Student: The target is RNA polymerase II subunit A C-terminal domain phosphatase SSU72, from Nematode-unrelated Nosematidae.

Target sequence: MKIAVCCAMNNNRSMEAHKILLESNVKVDSYGTSPQIKIPGETIDTPNIYQFGITYFEIYNDLFVKNEKFYERIGILKMLERNMKIKESPESYFSKQKNYDLVITAEEKCFVSIYDYHRSIRGDNKLYLVNFDIKDTINDASSGALEIKDFVKYCIINKDPYEYRIANALEKIHVKYGKNNLFTVMDCN

Starting binder: MEMKIGDINVFLEKIEDFRFKVTFRFGDDEYEISVGSVIKKLDPGEPLRVNVFFRGRYFIVDFLRVSEDEIIVRVSDDRESKELRAKLR

Tutor: Every structure and binding effect discussed here is a computational prediction, not a measurement.

Student: What does F to A at position 53 of the binder do?

Tutor: Predicted binding is much stronger, making this the running best. On strand 5, phenylalanine lies against the target's helix residues A167 and E171; alanine meets A167 and N168. The ring may fit poorly against that helix.

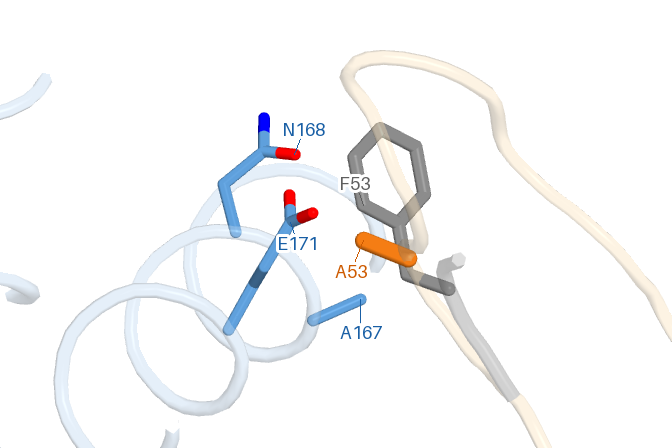
F to A at position 53, with the old side chain gray, the new one orange and target A167, N168 and E171 blue. In every panel, a dashed line is a polar contact in that particular model; the text goes by what most predictions agree on, which may be fewer bonds.

Student: And adding E to K at position 46?

Tutor: It outperforms the running best in silico and is kept. This loop residue trades a salt bridge with target R119 for a glancing contact with D187. Meanwhile, binder K41 gains a salt bridge to target D116, and binder K41 and L42 settle against target Y115, which may explain the gain.

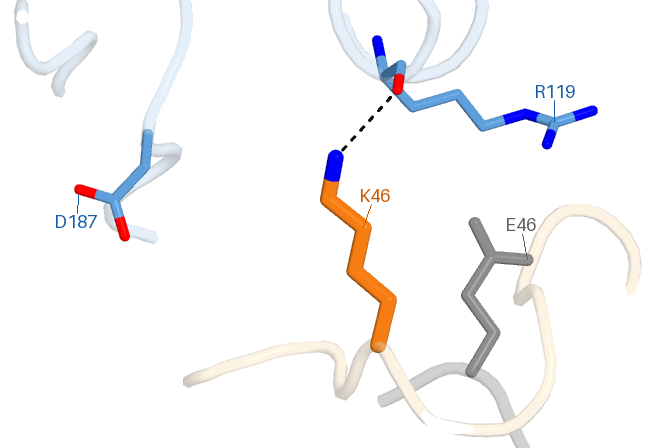
E to K at position 46, with target R119 and D187.

Student: What about R to E at position 19, K to P at 41, K to W at 46 and F to A at 54?

Tutor: That mutant scores far below the running best and is dropped. The pose shifts, and binder positions 19 and 41 lose their salt bridges to target E108 and D116, although W46 reaches target R119. Proline may disturb the binder's helix, but no mutation can be blamed individually.

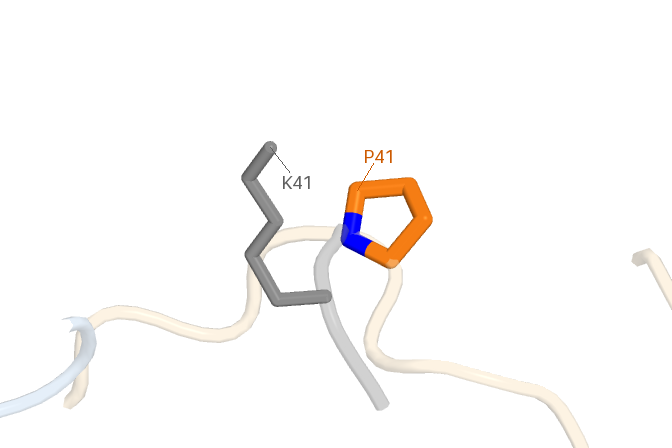
K to P at position 41, with the old binder laid onto the new pose.

Student: How about E to K at position 2, K to L at 41, N to L at 51 and Y to F at 58?

Tutor: Together they are predicted to stabilize the complex, and all join the running best. Binder L41 gives up the salt bridge but rests against target D116 and R119. L51 keeps the backbone hydrogen bond to target F183 and adds contact with E163 and V185. F58 loses a hydrogen bond to target N168 and lies against E163, Y164 and A167. Position 2 makes no lasting contact. More nonpolar packing could be the benefit, though the credit belongs to the group.

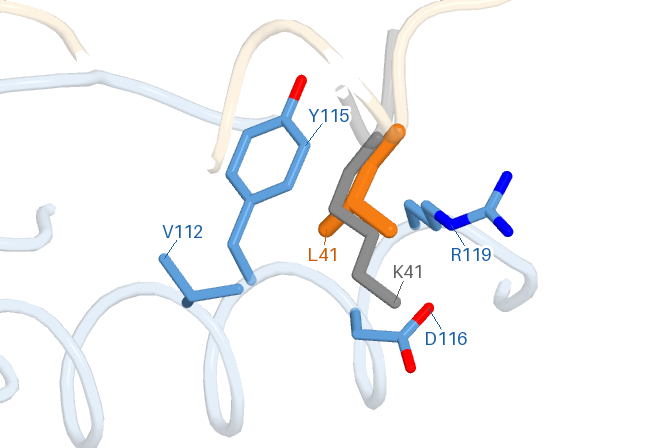
K to L at position 41, with target V112, Y115, D116 and R119.

Student: What happens with R to P at position 49?

Tutor: Predicted binding is about the same, so the running best stays. Proline, lacking an amide hydrogen, loses arginine's backbone pairing with target V185, but its backbone bonds to T184, perhaps compensating.

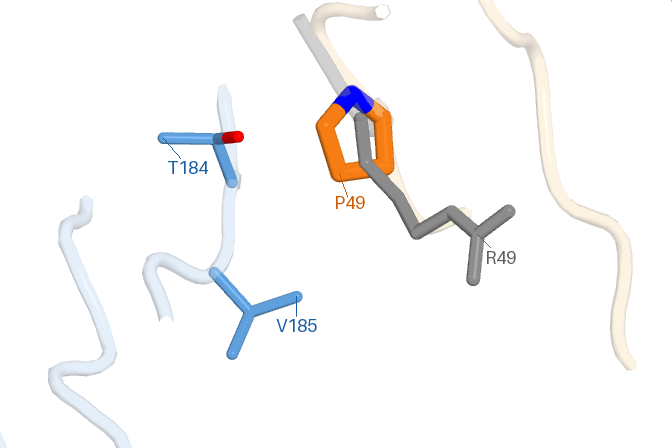
R to P at position 49, with target T184 and V185.

Student: And E to S at position 32?

Tutor: It scores level with the running best and isn't kept. On strand 4, glutamate leans on target N180 and bonds to it through the backbone, whereas serine only grazes it. That contact seems dispensable.

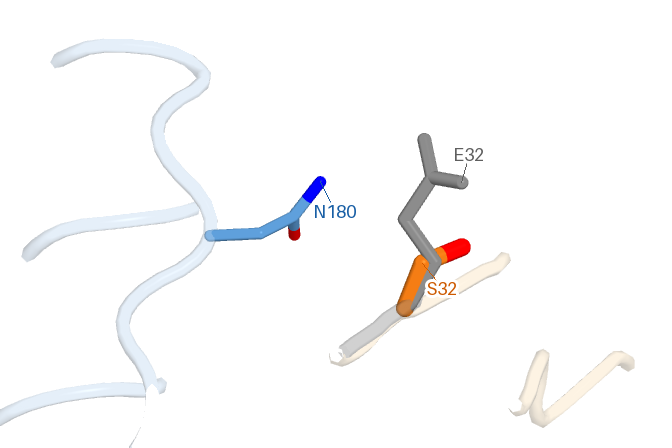
E to S at position 32, with target N180.

Student: What of L to K at position 41, V to T at 50, L to P at 51 and A to K at 53?

Tutor: They tie in silico with the running best, which stands. Binder P51 loses the backbone pairing with target F183, and T50 touches F183 instead of L182. However, K41 regains its salt bridge to target D116, and K53 hydrogen-bonds to target N168. Gains and losses may cancel.

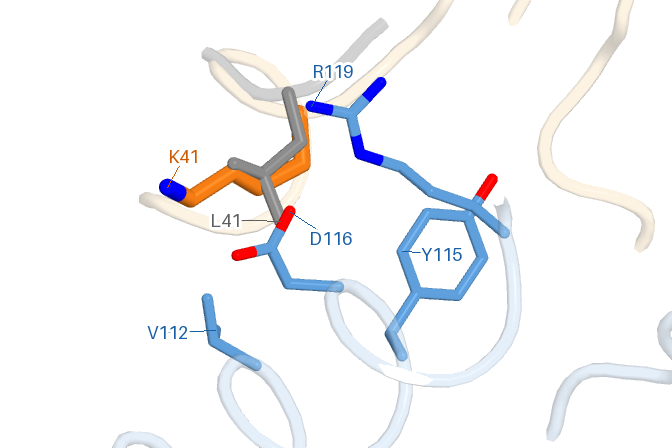
L to K at position 41, with target V112, Y115, D116 and R119.

Student: How does E to I at position 30 fare with V to A at 35, L to Q at 42 and F to L at 54?

Tutor: Predicted binding is much weaker, so none is kept. The mutated residues' contacts hardly change, except that position 35 stops brushing target L182. Elsewhere, binder E32 and S37 lose backbone hydrogen bonds to target N180 and E108. These contacts don't readily explain so large a drop.

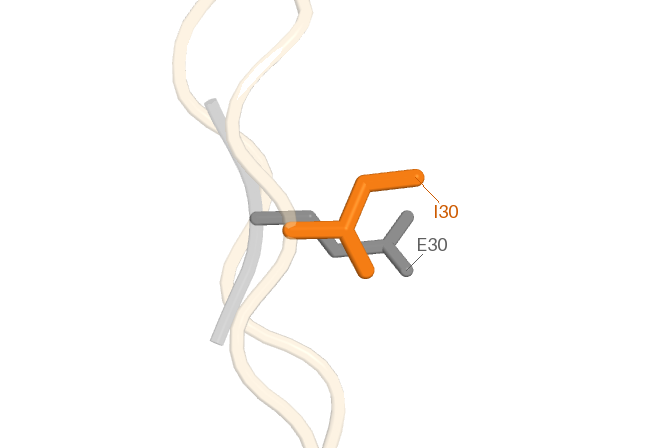
E to I at position 30 of the binder.

Student: What about R to H at position 19, L to R at 41, R to Q at 49 and V to F at 50?

Tutor: This set is predicted to destabilize the complex greatly and is discarded. Binder H19 loses the salt bridge to target E108, and Q49 the pairing with target V185, while R41 gains a salt bridge to target D116. Where valine meets only target L182, F50 also presses on F111 and T184. Crowding is possible, but that mutation isn't isolated.

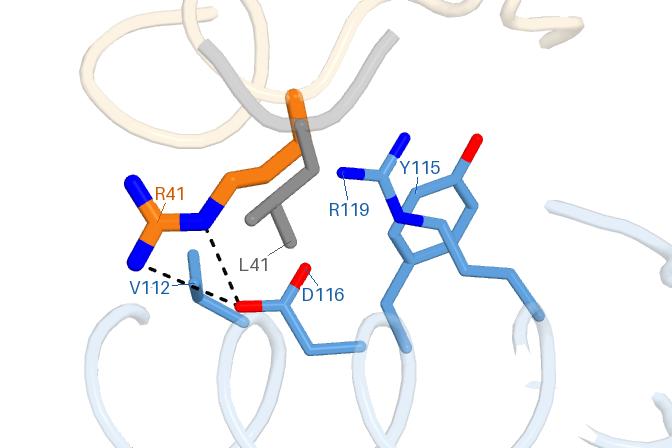
L to R at position 41, with target V112, Y115, D116 and R119.

Student: And L to F at position 48?

Tutor: Predicted binding hardly moves, and leucine stays. The ring keeps contact with target Y115 and T184 and adds F111, but binder V38 loses F111, so packing may simply be redistributed.

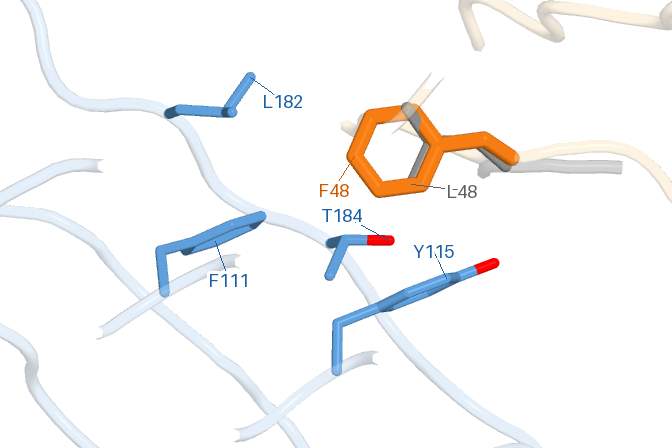
L to F at position 48, with target F111, Y115, L182 and T184.

Student: What does I to V at position 33 do?

Tutor: It scores about the same and isn't adopted. Either strand 4 side chain only skims the target's loop around L182, so removing a carbon plausibly matters little.

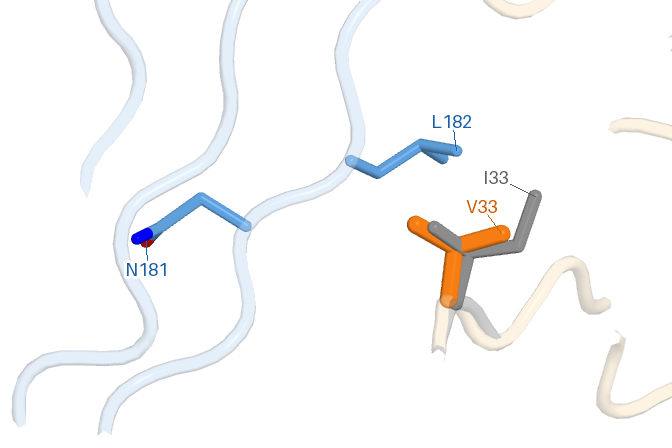
I to V at position 33, with target N181 and L182.

Student: And V to I at position 50?

Tutor: The mutant matches the running best in silico, so valine remains. Both branched, nonpolar side chains sit against target L182, and the extra carbon finds no new partner.

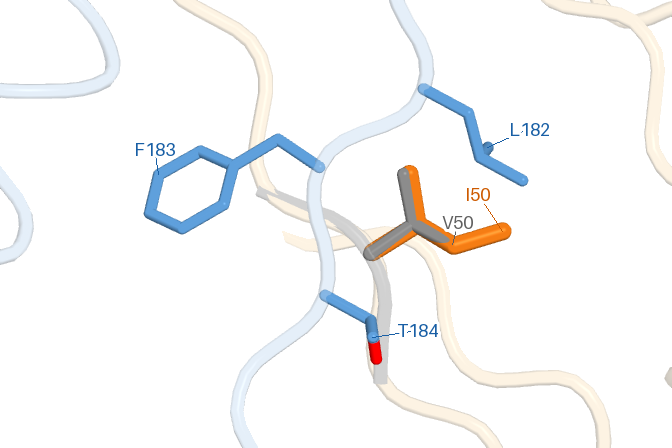
V to I at position 50, with target L182, F183 and T184.

Student: How about L to F at position 51?

Tutor: Predicted stability is essentially unchanged, and leucine is retained. Phenylalanine covers the same target residues, E163, F183 and V185, and preserves the backbone pairing. The patch apparently accepts either.

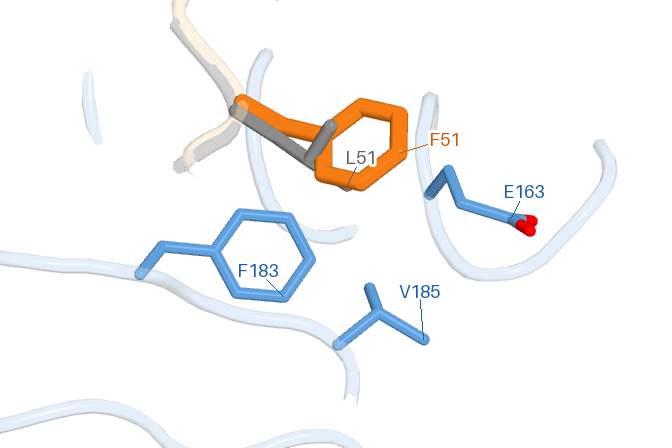
L to F at position 51, with target E163, F183 and V185.

Student: What comes of V to M at position 38, R to T at 49, L to S at 51 and F to N at 54?

Tutor: The mutant underperforms in silico by a wide margin and is dropped. In the binder's helix, M38 leaves target Y115 for V112 and L182. T49 loses the pairing with target V185, and small, polar S51 no longer reaches target E163 or V185. Binder R19, E30 and Y31 also lose polar contacts. Thinner packing may contribute, but the causes can't be separated.

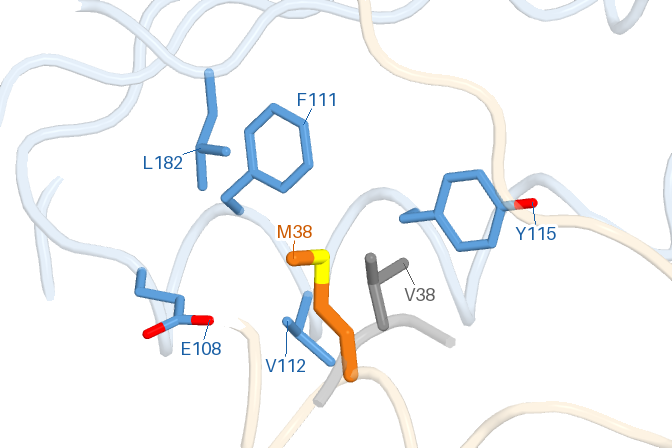
V to M at position 38, with target E108, F111, V112, Y115 and L182.

Student: And R to N at position 19?

Tutor: Predicted binding holds steady, and the running best is unchanged. This strand 3 residue loses its salt bridge to target E108, while binder S37 gains a hydrogen bond there. Losing that bridge alone therefore seems unlikely to explain the earlier drops.

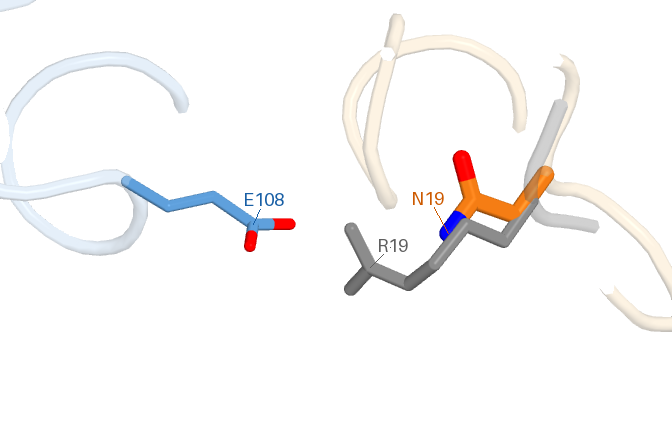
R to N at position 19, with target E108.

Student: What about A to P at position 53?

Tutor: It scores on a par with the running best and isn't kept. Proline stays against target A167 and exchanges N168 for L170, so its compact ring appears to fit.

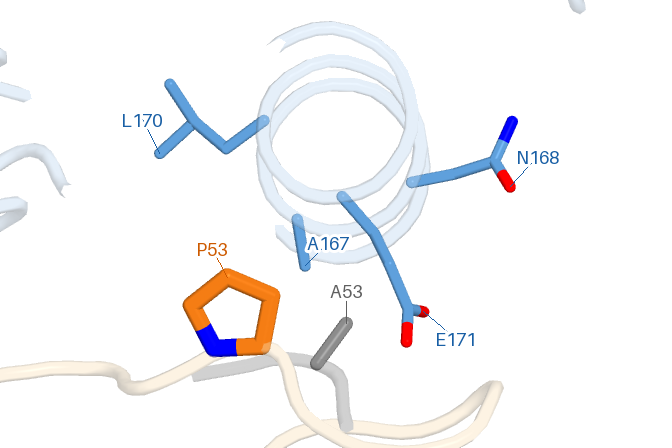
A to P at position 53, with target A167, N168, L170 and E171.

Student: Which design is best overall?

Tutor: The one with E to K at position 2, K to L at 41, E to K at 46, N to L at 51, F to A at 53 and Y to F at 58. Its predicted binding is much stronger than the starting binder's, and its interface is modelled with confidence.

Final binder: MKMKIGDINVFLEKIEDFRFKVTFRFGDDEYEISVGSVIKLLDPGKPLRVLVAFRGRFFIVDFLRVSEDEIIVRVSDDRESKELRAKLR

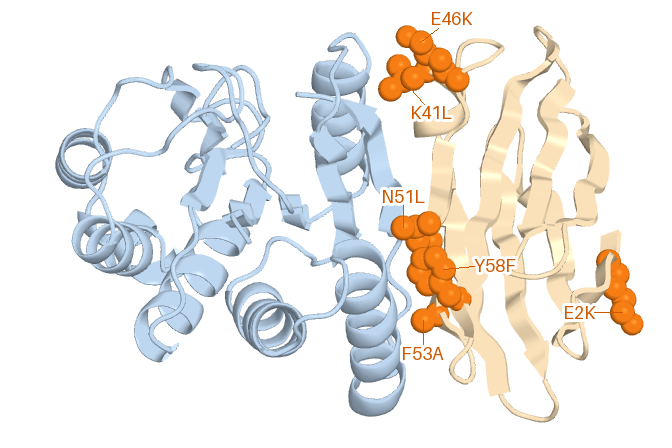
The final complex, with the target pale blue, the binder pale orange and side chains that differ from the start as orange spheres.

Student: So what does this target want from a binder?

Tutor: The predictions favor a strand whose backbone, at binder positions 49 and 51, pairs with target V185 and F183. Nonpolar side chains support it: leucine or phenylalanine at 48 against target Y115, valine or isoleucine at 50 against target L182, and leucine or phenylalanine at 51.

Facing the helix around target A167, they favor alanine or proline over phenylalanine at binder position 53, and the best design has F58 alongside. On the other side, binder V38 covers target F111 and Y115, position 41 seems to accept leucine or lysine beside target D116, and binder D43 forms a salt bridge with target R119. Lysine is preferred to glutamate at binder position 46.

Be wary of proline at binder position 41, phenylalanine at 50, serine at 51 and replacing F54. Every mutant lacking F54 scores far lower despite that residue's slight target contact, hinting at a role in the binder's own fold. These warnings all come from combined mutations, so each remains an inference.